# Designing a minibinder for an RloB domain-containing protein

A binder at this site must satisfy two kinds of chemistry. The target offers strand backbone that can take hydrogen-bond partners, and helices where greasy leucines and methionines lie among charged and polar side chains. Covering the greasy groups releases water, but burying a polar group without a partner carries a cost.

The target is an RloB domain-containing protein from Bacteroidales, possibly a single domain of it, and the binder has 93 residues. All structures and outcomes here come from computer prediction, and real binding may differ.

Target sequence: IENCKREYVVTKNDKTFLMFDLDVDGMLEHLQSIPDAVLLVSNPCIELWYLLHFEECHAELTQNTCIKKLKRHLERYTKGTLVLNEKQLLSDKTSEATARAKVLEIYNNPSTTVYKMTDLLESL

Starting binder: GPKFILPLPLRPDDDDDDADDGSPVFELDPSDPEPQTLNVTTSSGKKVTITAQVEDADEETGTVTFVFRVKFKDSDDEITLHLVVLNYDFDAN

Co-folded model of the target and the binder:
């Protein structure tokens, strides 16, 4: 029964990802208790995921500093807006971003686990 | 409002007649219900169509749910991914 359940789950299941920025609070502990959900957590913010496409990041930083660094690579970046050539820069570099994110200690500043979703998509 | 951006580490599908005029990046606006579709190839060589759209946006709770439907070209199999973004910033920047 267990083997049959696993095979069925792989071929037809919905999967759920929970994404949030981990800036300061106890939300992580509450959300870690949710079964069957994959946490996509960025500390300090999602822009760290984008920044890791272009450079390593090991030192603690704020959201404002993270966005400022990102704009050095994506000059026209505004929150949630990219121009066409910036989209191409990101997509070409997502494997590098994944490698950089994986060496960071999960949940610390800086860190991001957004790669868990992109890895799943890549592995299909 | 600000858009959710998801770059994919996937190659555009070479069989697409529209030619590769865009990067494999979803850019989803919670206020725009129009789905976006990308035809891409996975690292295993499977050709898939990924359709992404806003499933729900709740400004009171700050929660936005996006759905990504992955349809495989060579089978009837479909995978559904739900991405729930907590504390989404709905304010334009």
């Amino acid at each position: 029964i267990e083997n049959c359940k696993r095979e069925y789950v792989v071929t037809k299941n919905d999967k759920t990802f929970l994404m949030f920025d981990l800036d300061v609070d106890g939300m992580l502990e509450h959300l870690q208790s949710i079964p069957d959900a994959v946490l996509l957590v960025s500390n300090p913010c999602i822009e760290l995921w984008y920044l890791l496409h272009f450079e390593e990041c090991h030192a603690e930083l704020t959201q404002n500093t993270c966005i400022k660094k990102l704009k050095r690579h994506l000059e026209r970046y505004t929150k949630g807006t990219l121009v066409l050539n910036e989209k191409q820069l990101l997509s070409d570099k997502t494997s590098e971003a994944t490698a950089r994110a994986k060496v960071l200690e999960i949940y610390n500043n800086p860190s991001t686990t957004v790669y868990k979703m992109t890895d799943l998509l890549e592995s299909l | 409002g600000p858009k959710f951006i998801l770059p994919l580490p996937l190659r555009p599908d070479d069989d697409d007649d529209d030619a590769d005029d865009g990067s494999p990046v979803f850019e989803l606006d919670p206020s725009d219900p129009e789905p976006q579709t990308l035809n891409v190839t996975t690292s295993s060589g499977k050709k898939v169509t990924i359709t992404a759209q806003v499933e729900d946006a709740d400004e009171e709770t700050g929660t936005v749910t996006f759905v990504f439907r992955v349809k495989f070209k060579d089978s009837d199999d479909e995978i559904t991914l739900h991405l729930v973004v907590l504390n989404y910033d709905f304010d334009a920047n």

In the starting model, the binder's sixth strand pairs with target residues Lys15 to Met19, while its first two strands and nearby loops lie against helices. Each variant changes the binder and is compared with the reference, the best design so far.

## Variant 1

What happens when Gly22 goes to Asp and Val25 to Thr?

Result: The pair is predicted to be tolerated, and the starting design remains the reference. Binder position 22, in a loop, makes no lasting contact as either residue. On the second strand, Thr25 resembles valine in shape and still rests against target Lys87. Its hydroxyl adds a hydrogen bond to that residue's backbone, perhaps only repaying the cost of leaving water.

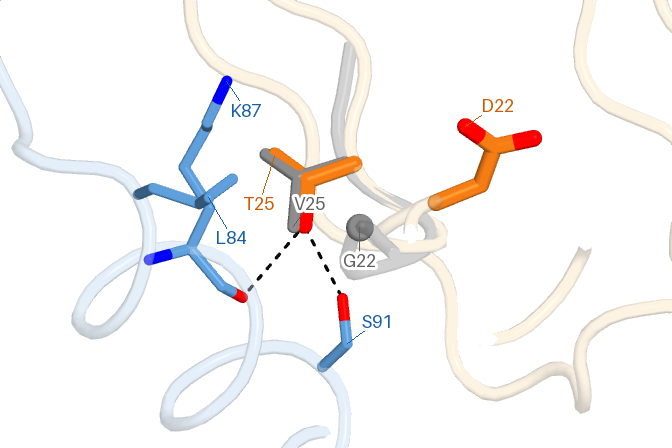
Val25 to Thr and Gly22 to Asp with target Leu84, Lys87 and Ser91, showing old side chains in gray, new ones in orange and target residues in blue. Here and below, any dashes link polar atoms that lie close in one sampled model; the text goes by what most predictions agree on, which may be fewer bonds.

## Variant 2

How does the binder respond to Pro9 to Leu, Ser23 to Gln and Phe72 to Leu?

Result: It scores level with the reference, so the changes are dropped. Binder loop residue Pro9 lies against target Thr94, Thr118 and Glu122, whereas leucine only grazes Thr94. Leu72, on the fifth strand, gives up most of phenylalanine's contact with target Leu124. The longer Gln23 keeps target Gln88, reaches Lys87 and hydrogen-bonds to Ser91, so gains and losses may cancel.

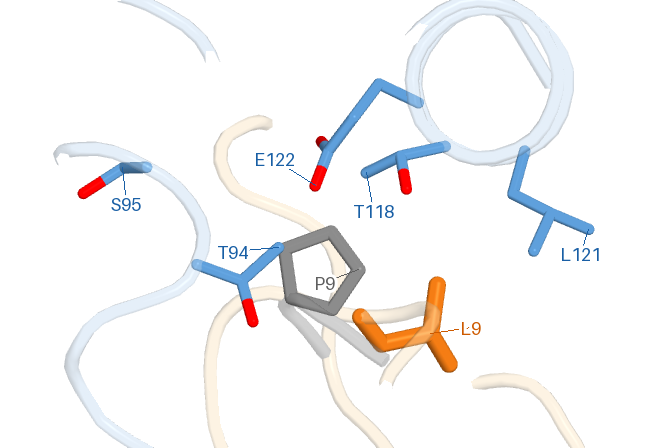
Pro9 to Leu, with target Thr94, Thr118 and Glu122.

## Variant 3

What follows from Glu78 to Arg and Val84 to Ala, both on the sixth strand?

Result: No shift in affinity is expected, and the reference stands. Binder Ala84 loses valine's contact with target Leu18 but keeps the backbone hydrogen bonds to Phe17 and Met19, suggesting that strand pairing matters more here than the side chain. Binder Glu78 has no steady partner, and arginine merely brushes target Asn13.

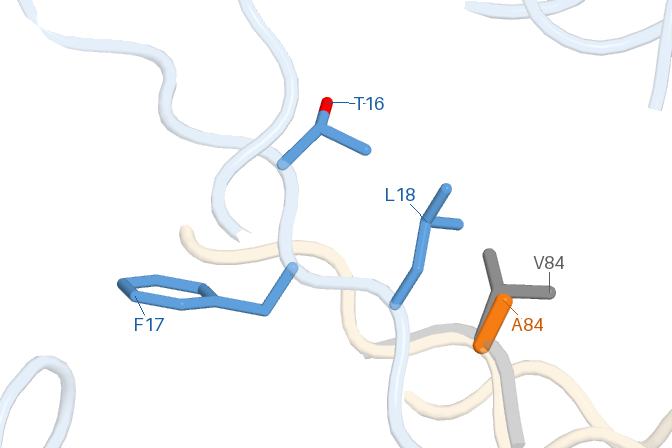
Val84 to Ala, with target Thr16, Phe17 and Leu18.

## Variant 4

What is the effect of Pro9 to Phe, Ser23 to Asn and Leu86 to Phe?

Result: The combination is predicted to be neutral and is not kept. Binder Phe9 leaves proline's partners for target Tyr50, His53, Leu90 and Ser91, while binder Ile5 loses its backbone hydrogen bond to Tyr50. Asn23 gives up target Gln88. On the sixth strand, Phe86 adds target Leu18 and Met27 to leucine's partners, Phe20 and Leu31. The extra hydrophobic contact may be offset by the losses.

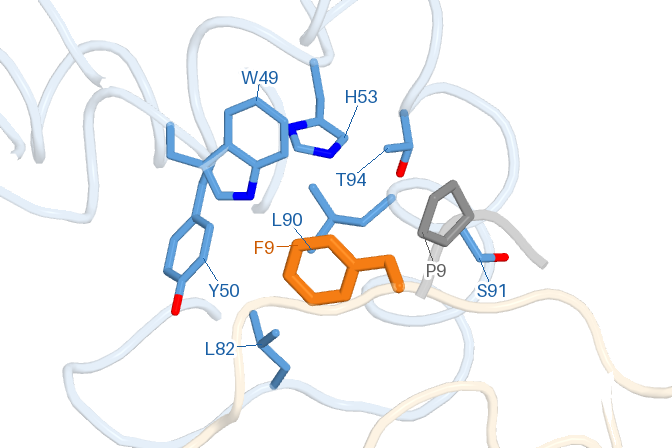
Pro9 to Phe, with the old binder laid onto the new pose and target Tyr50, His53, Leu90 and Ser91 drawn.

## Variant 5

How do Pro7 to Leu and Pro9 to Leu fare together?

Result: Both are predicted to be tolerated, without displacing the reference. On the binder's first strand, Leu7 keeps proline's contact with target Leu90 and adds Tyr50. Leu9 retains target Thr94 and Glu122 and trades Thr118 for Ser95. Another nonpolar side chain apparently serves about as well as the rigid proline rings.

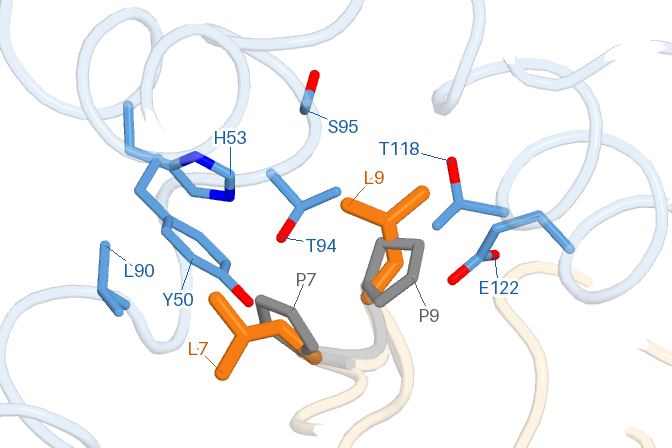
Pro7 to Leu and Pro9 to Leu, with target Tyr50, Leu90, Thr94, Ser95 and Glu122.

## Variant 6

What comes of Arg11 to Lys, Ile79 to Leu and Leu86 to Phe?

Result: This set is expected to enhance affinity, and it becomes the reference. Binder loop position 11 stays clear of the target. Leu79, on the sixth strand, keeps isoleucine's contact with target Leu124 and adds Asn13. Phe86 holds the backbone bond to target Met19 and the contact with Leu31, exchanging Phe20 for Leu18. A better fit along this strand is plausible, but no single change can be credited, and Phe86 also appears in the neutral variant 4.

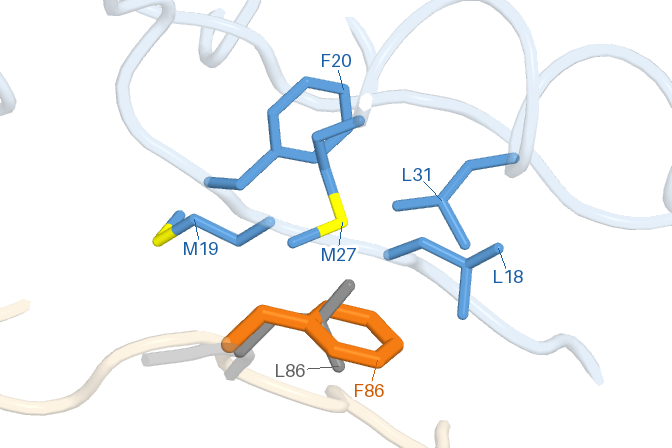
Leu86 to Phe, with target Leu18, Met19, Phe20 and Leu31.

## Variant 7

What do Ile5 to Val and Ser43 to Asn do?

Result: Predicted binding holds steady, and neither is adopted. The shorter Val5, on the binder's first strand, loses target Tyr50, Gly80 and Thr81 as packing partners, but keeps Leu82 and the backbone hydrogen bond to Tyr50. Loop residue Asn43 loses serine's hydrogen bond to the backbone of target Glu122. A new backbone bond from binder Glu78 to target Asn13 may compensate.

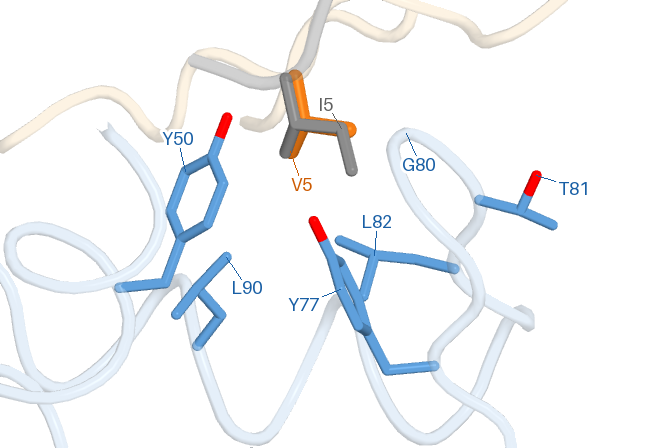
Ile5 to Val, with target Tyr50, Gly80, Thr81 and Leu82.

## Variant 8

How does the design take three loop changes, Leu10 to Phe, Pro24 to Val and Asp29 to Pro?

Result: They are predicted to impair binding and are discarded. Binder Phe10 settles against target Leu121, which leucine only skims. Val24 loses proline's faint contact with target Ser91, and position 29 touches nothing before or after. Elsewhere, binder Glu27 loses its salt bridge to target Lys87, and binder Leu81 loses target Leu120. Moving a proline may reshape the loops, but the contacts identify no single cause.

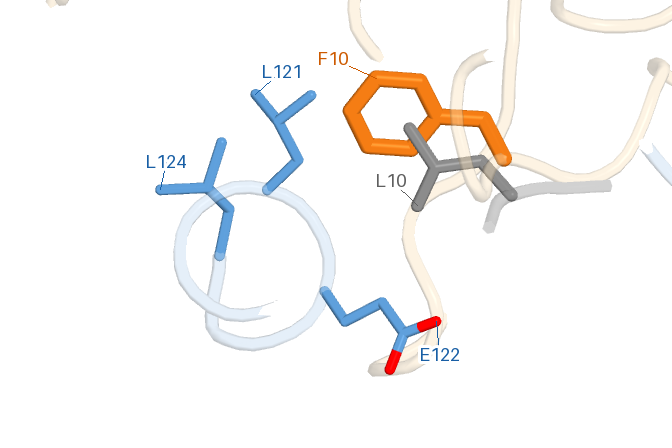
Leu10 to Phe, with target Leu121, Glu122 and Leu124.

## Variant 9

What happens with Glu27 to Val and Phe86 to Ile?

Result: The pair scores above the reference and replaces it. On the binder's second strand, Val27 still touches target Lys87 but forfeits glutamate's salt bridge and its hydrogen bond to the backbone of target Leu82. That bridge is evidently dispensable here. Ile86 keeps the backbone bond to target Met19 and moves from Leu18 and Leu31 to Phe20 and Met27. Binder Lys3 also switches its backbone pairing from target Gly80 to Lys79. Valine and isoleucine both favor strands, which may help, though their contributions cannot be separated.

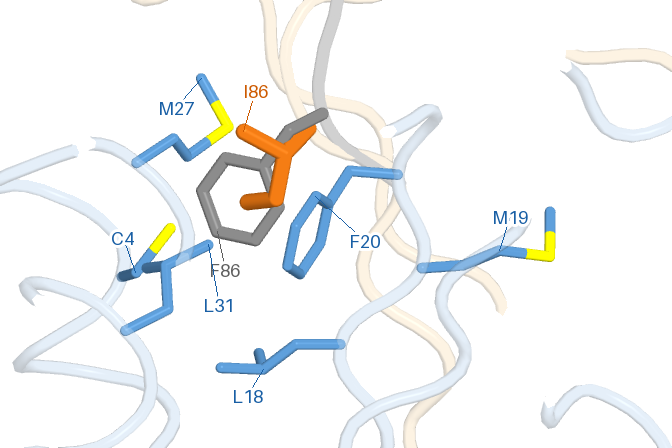
Phe86 to Ile, with target Leu18, Phe20, Met27 and Leu31.

## Variant 10

What is the outcome of combining Pro9 to Phe with Val25 to Thr?

Result: This is predicted to be damaging, so the reference stays. Binder Phe9 leaves target Glu122 for Tyr50, Leu82, Lys87, Leu90 and Ser91, and the pose shifts. Thr25 only grazes target Lys87, and binder Lys3 loses its pairing with target Lys79. The large ring may gain contacts at the expense of the overall fit. Both changes appear in earlier neutral variants, so the harm probably depends on context.

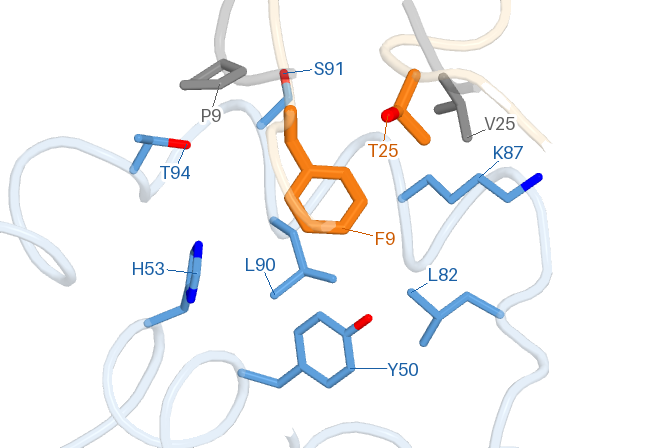
Pro9 to Phe and Val25 to Thr, with the old binder laid onto the new pose and target Tyr50, Lys87 and Leu90 drawn.

## Variant 11

What follows from Ser23 to Asp, Val25 to Thr and Thr42 to Leu?

Result: The trio is expected to reduce affinity and is set aside. Binder Asp23 keeps serine's partners, target Lys87 and Gln88, but brings a negative charge close to target Asp92. Thr25 hydrogen-bonds to the backbone of target Lys87, and Leu42, on the third strand, touches target Leu124 as threonine does. Repulsion is a plausible cause, though binder Lys3 and Ser43 also lose backbone pairings.

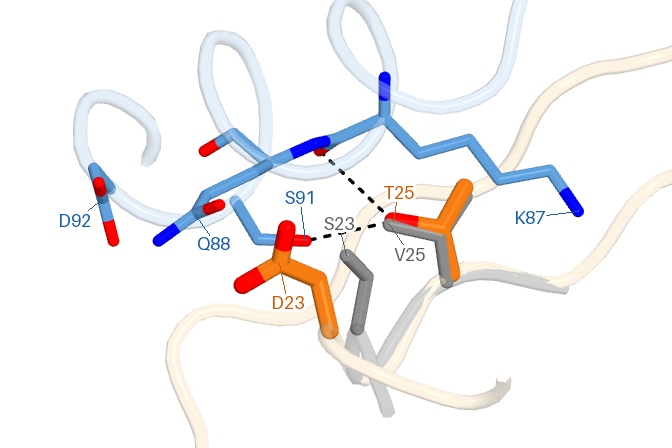
Ser23 to Asp and Val25 to Thr, with target Lys87, Gln88, Ser91 and Asp92.

## Variant 12

How do Val70 to Lys and Thr80 to Val compare with the reference?

Result: They score below it and are not kept. Binder Val70, on the fifth strand, helps cradle target Leu124. Lysine instead hydrogen-bonds to the backbone of target Leu121 and Ser123, while binder Ser43 loses its bonds to target Glu122. Val80 preserves threonine's backbone pairing with target Asn13 and Lys15. A charge in a hydrophobic pocket is thus the likelier cause, although it is not tested alone.

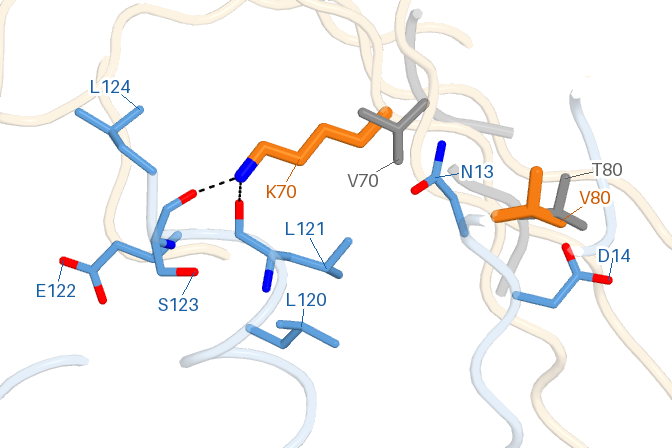
Thr80 to Val and Val70 to Lys, with target Asn13, Asp14, Leu121, Ser123 and Leu124.

## Variant 13

What is the effect of Leu8 to Ile and Val48 to Ile?

Result: Affinity is expected to stay about the same, and the reference is retained. Binder loop position 8 only brushes target Leu121 with either side chain. On the fourth strand, Ile48 just reaches target Leu124, which valine does not. Both are conservative changes at the margin of the interface.

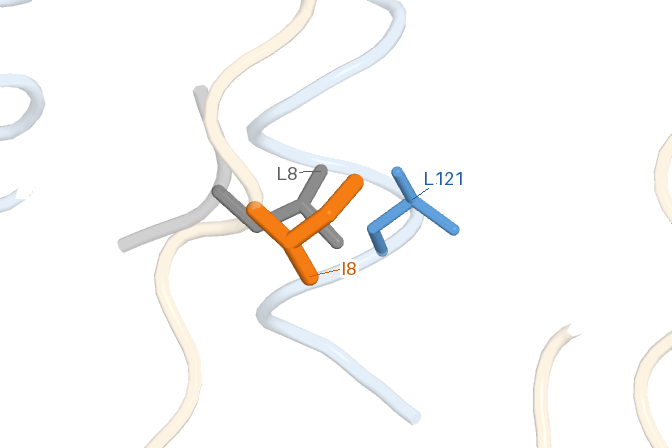
Leu8 to Ile, with target Leu121.

## Variant 14

What comes of Ser23 to Val and Glu78 to Trp?

Result: The variant scores alongside the reference, which stays. Binder Val23 loses serine's hydrogen bond to target Gln88 but still touches it and Lys87, and adds Leu84. Trp78 reaches target Val10, whereas glutamate only skims Asn13. The added nonpolar contact may merely balance the lost bond.

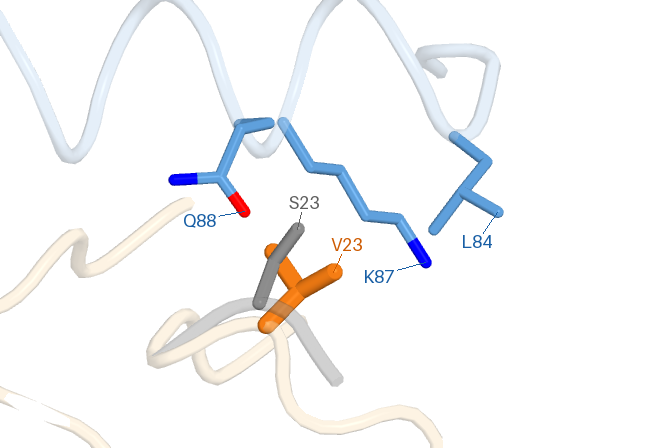
Ser23 to Val, with target Leu84, Lys87 and Gln88.

## Variant 15

How does the binder take Ile5 to Met and Ser44 to Ala?

Result: The changes are predicted to be tolerated but are not carried forward. Binder Met5 loses target Gly80 yet keeps Tyr50, Leu82 and Leu90, so this patch seems to accept several hydrophobic shapes. Loop residue Ala44 lacks the hydroxyl with which serine bonds to the backbone of target Leu124, at no evident cost.

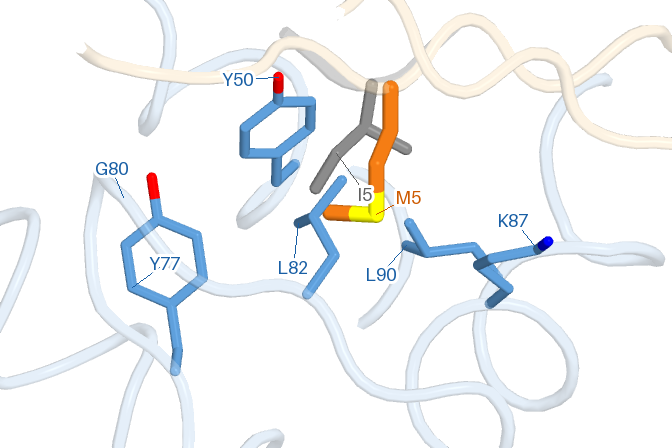
Ile5 to Met, with target Tyr50, Gly80, Leu82 and Leu90.

## Variant 16

What happens when Asp21 goes to Glu and Ser44 to Val?

Result: Predicted binding is essentially unchanged, and the reference stands. Binder loop residue Asp21 touches target Leu84 and forms a salt bridge with Lys87, and the longer glutamate does neither. Val44 loses serine's hydrogen bond to target Leu124. These polar contacts may be worth little because water competes for them.

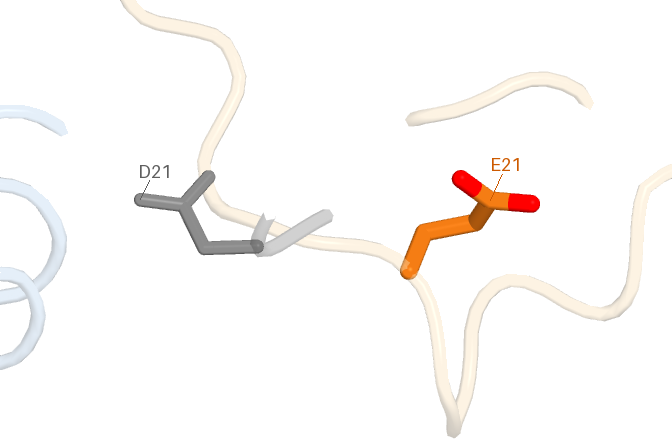
Asp21 to Glu, with the old binder laid onto the new pose and no target residue near enough to draw.

## What this target wants from a binder

The best design is variant 9, which scores far above the start and has a confidently predicted interface. It carries Arg11 to Lys, Glu27 to Val, Ile79 to Leu and Leu86 to Ile, the last by way of Phe.

Final binder: GPKFILPLPLKPDDDDDDADDGSPVFVLDPSDPEPQTLNVTTSSGKKVTITAQVEDADEETGTVTFVFRVKFKDSDDELTLHLVVINYDFDAN

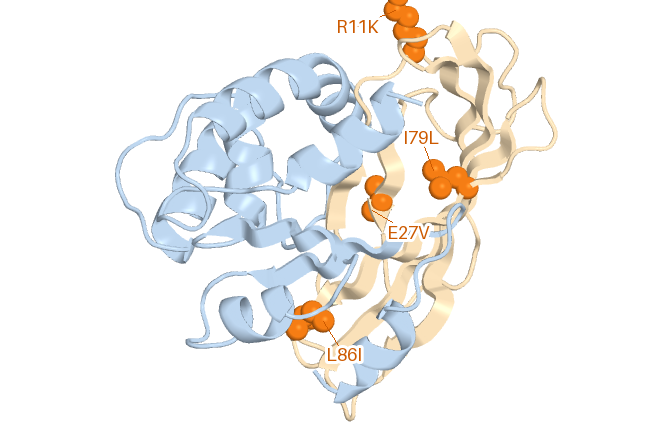
The final complex, with the target in pale blue, the binder in pale orange and side chains that differ from the start as orange spheres.

The predictions favor a binder whose sixth strand pairs with the target's backbone through positions 80, 82, 84 and 86. Binder Leu81 and Leu83, never varied, cover target Phe17 and the adjoining helix. Position 86 is hydrophobic throughout, with isoleucine against target Phe20 and Met27 in the best design.

They also favor nonpolar side chains at binder positions 70, 72 and 79 around target Leu124, and at 5 and 7 near target Leu90. Valines at binder positions 25 and 27 suit target Lys87, where salt bridges appear optional.

Judging from combined changes, the predictions discourage lysine at binder position 70, aspartate at 23 near target Asp92, phenylalanine at 9 together with threonine at 25, and the joint loop changes at 10, 24 and 29. They favor preserving backbone pairing and hydrophobic fit over simply adding contacts.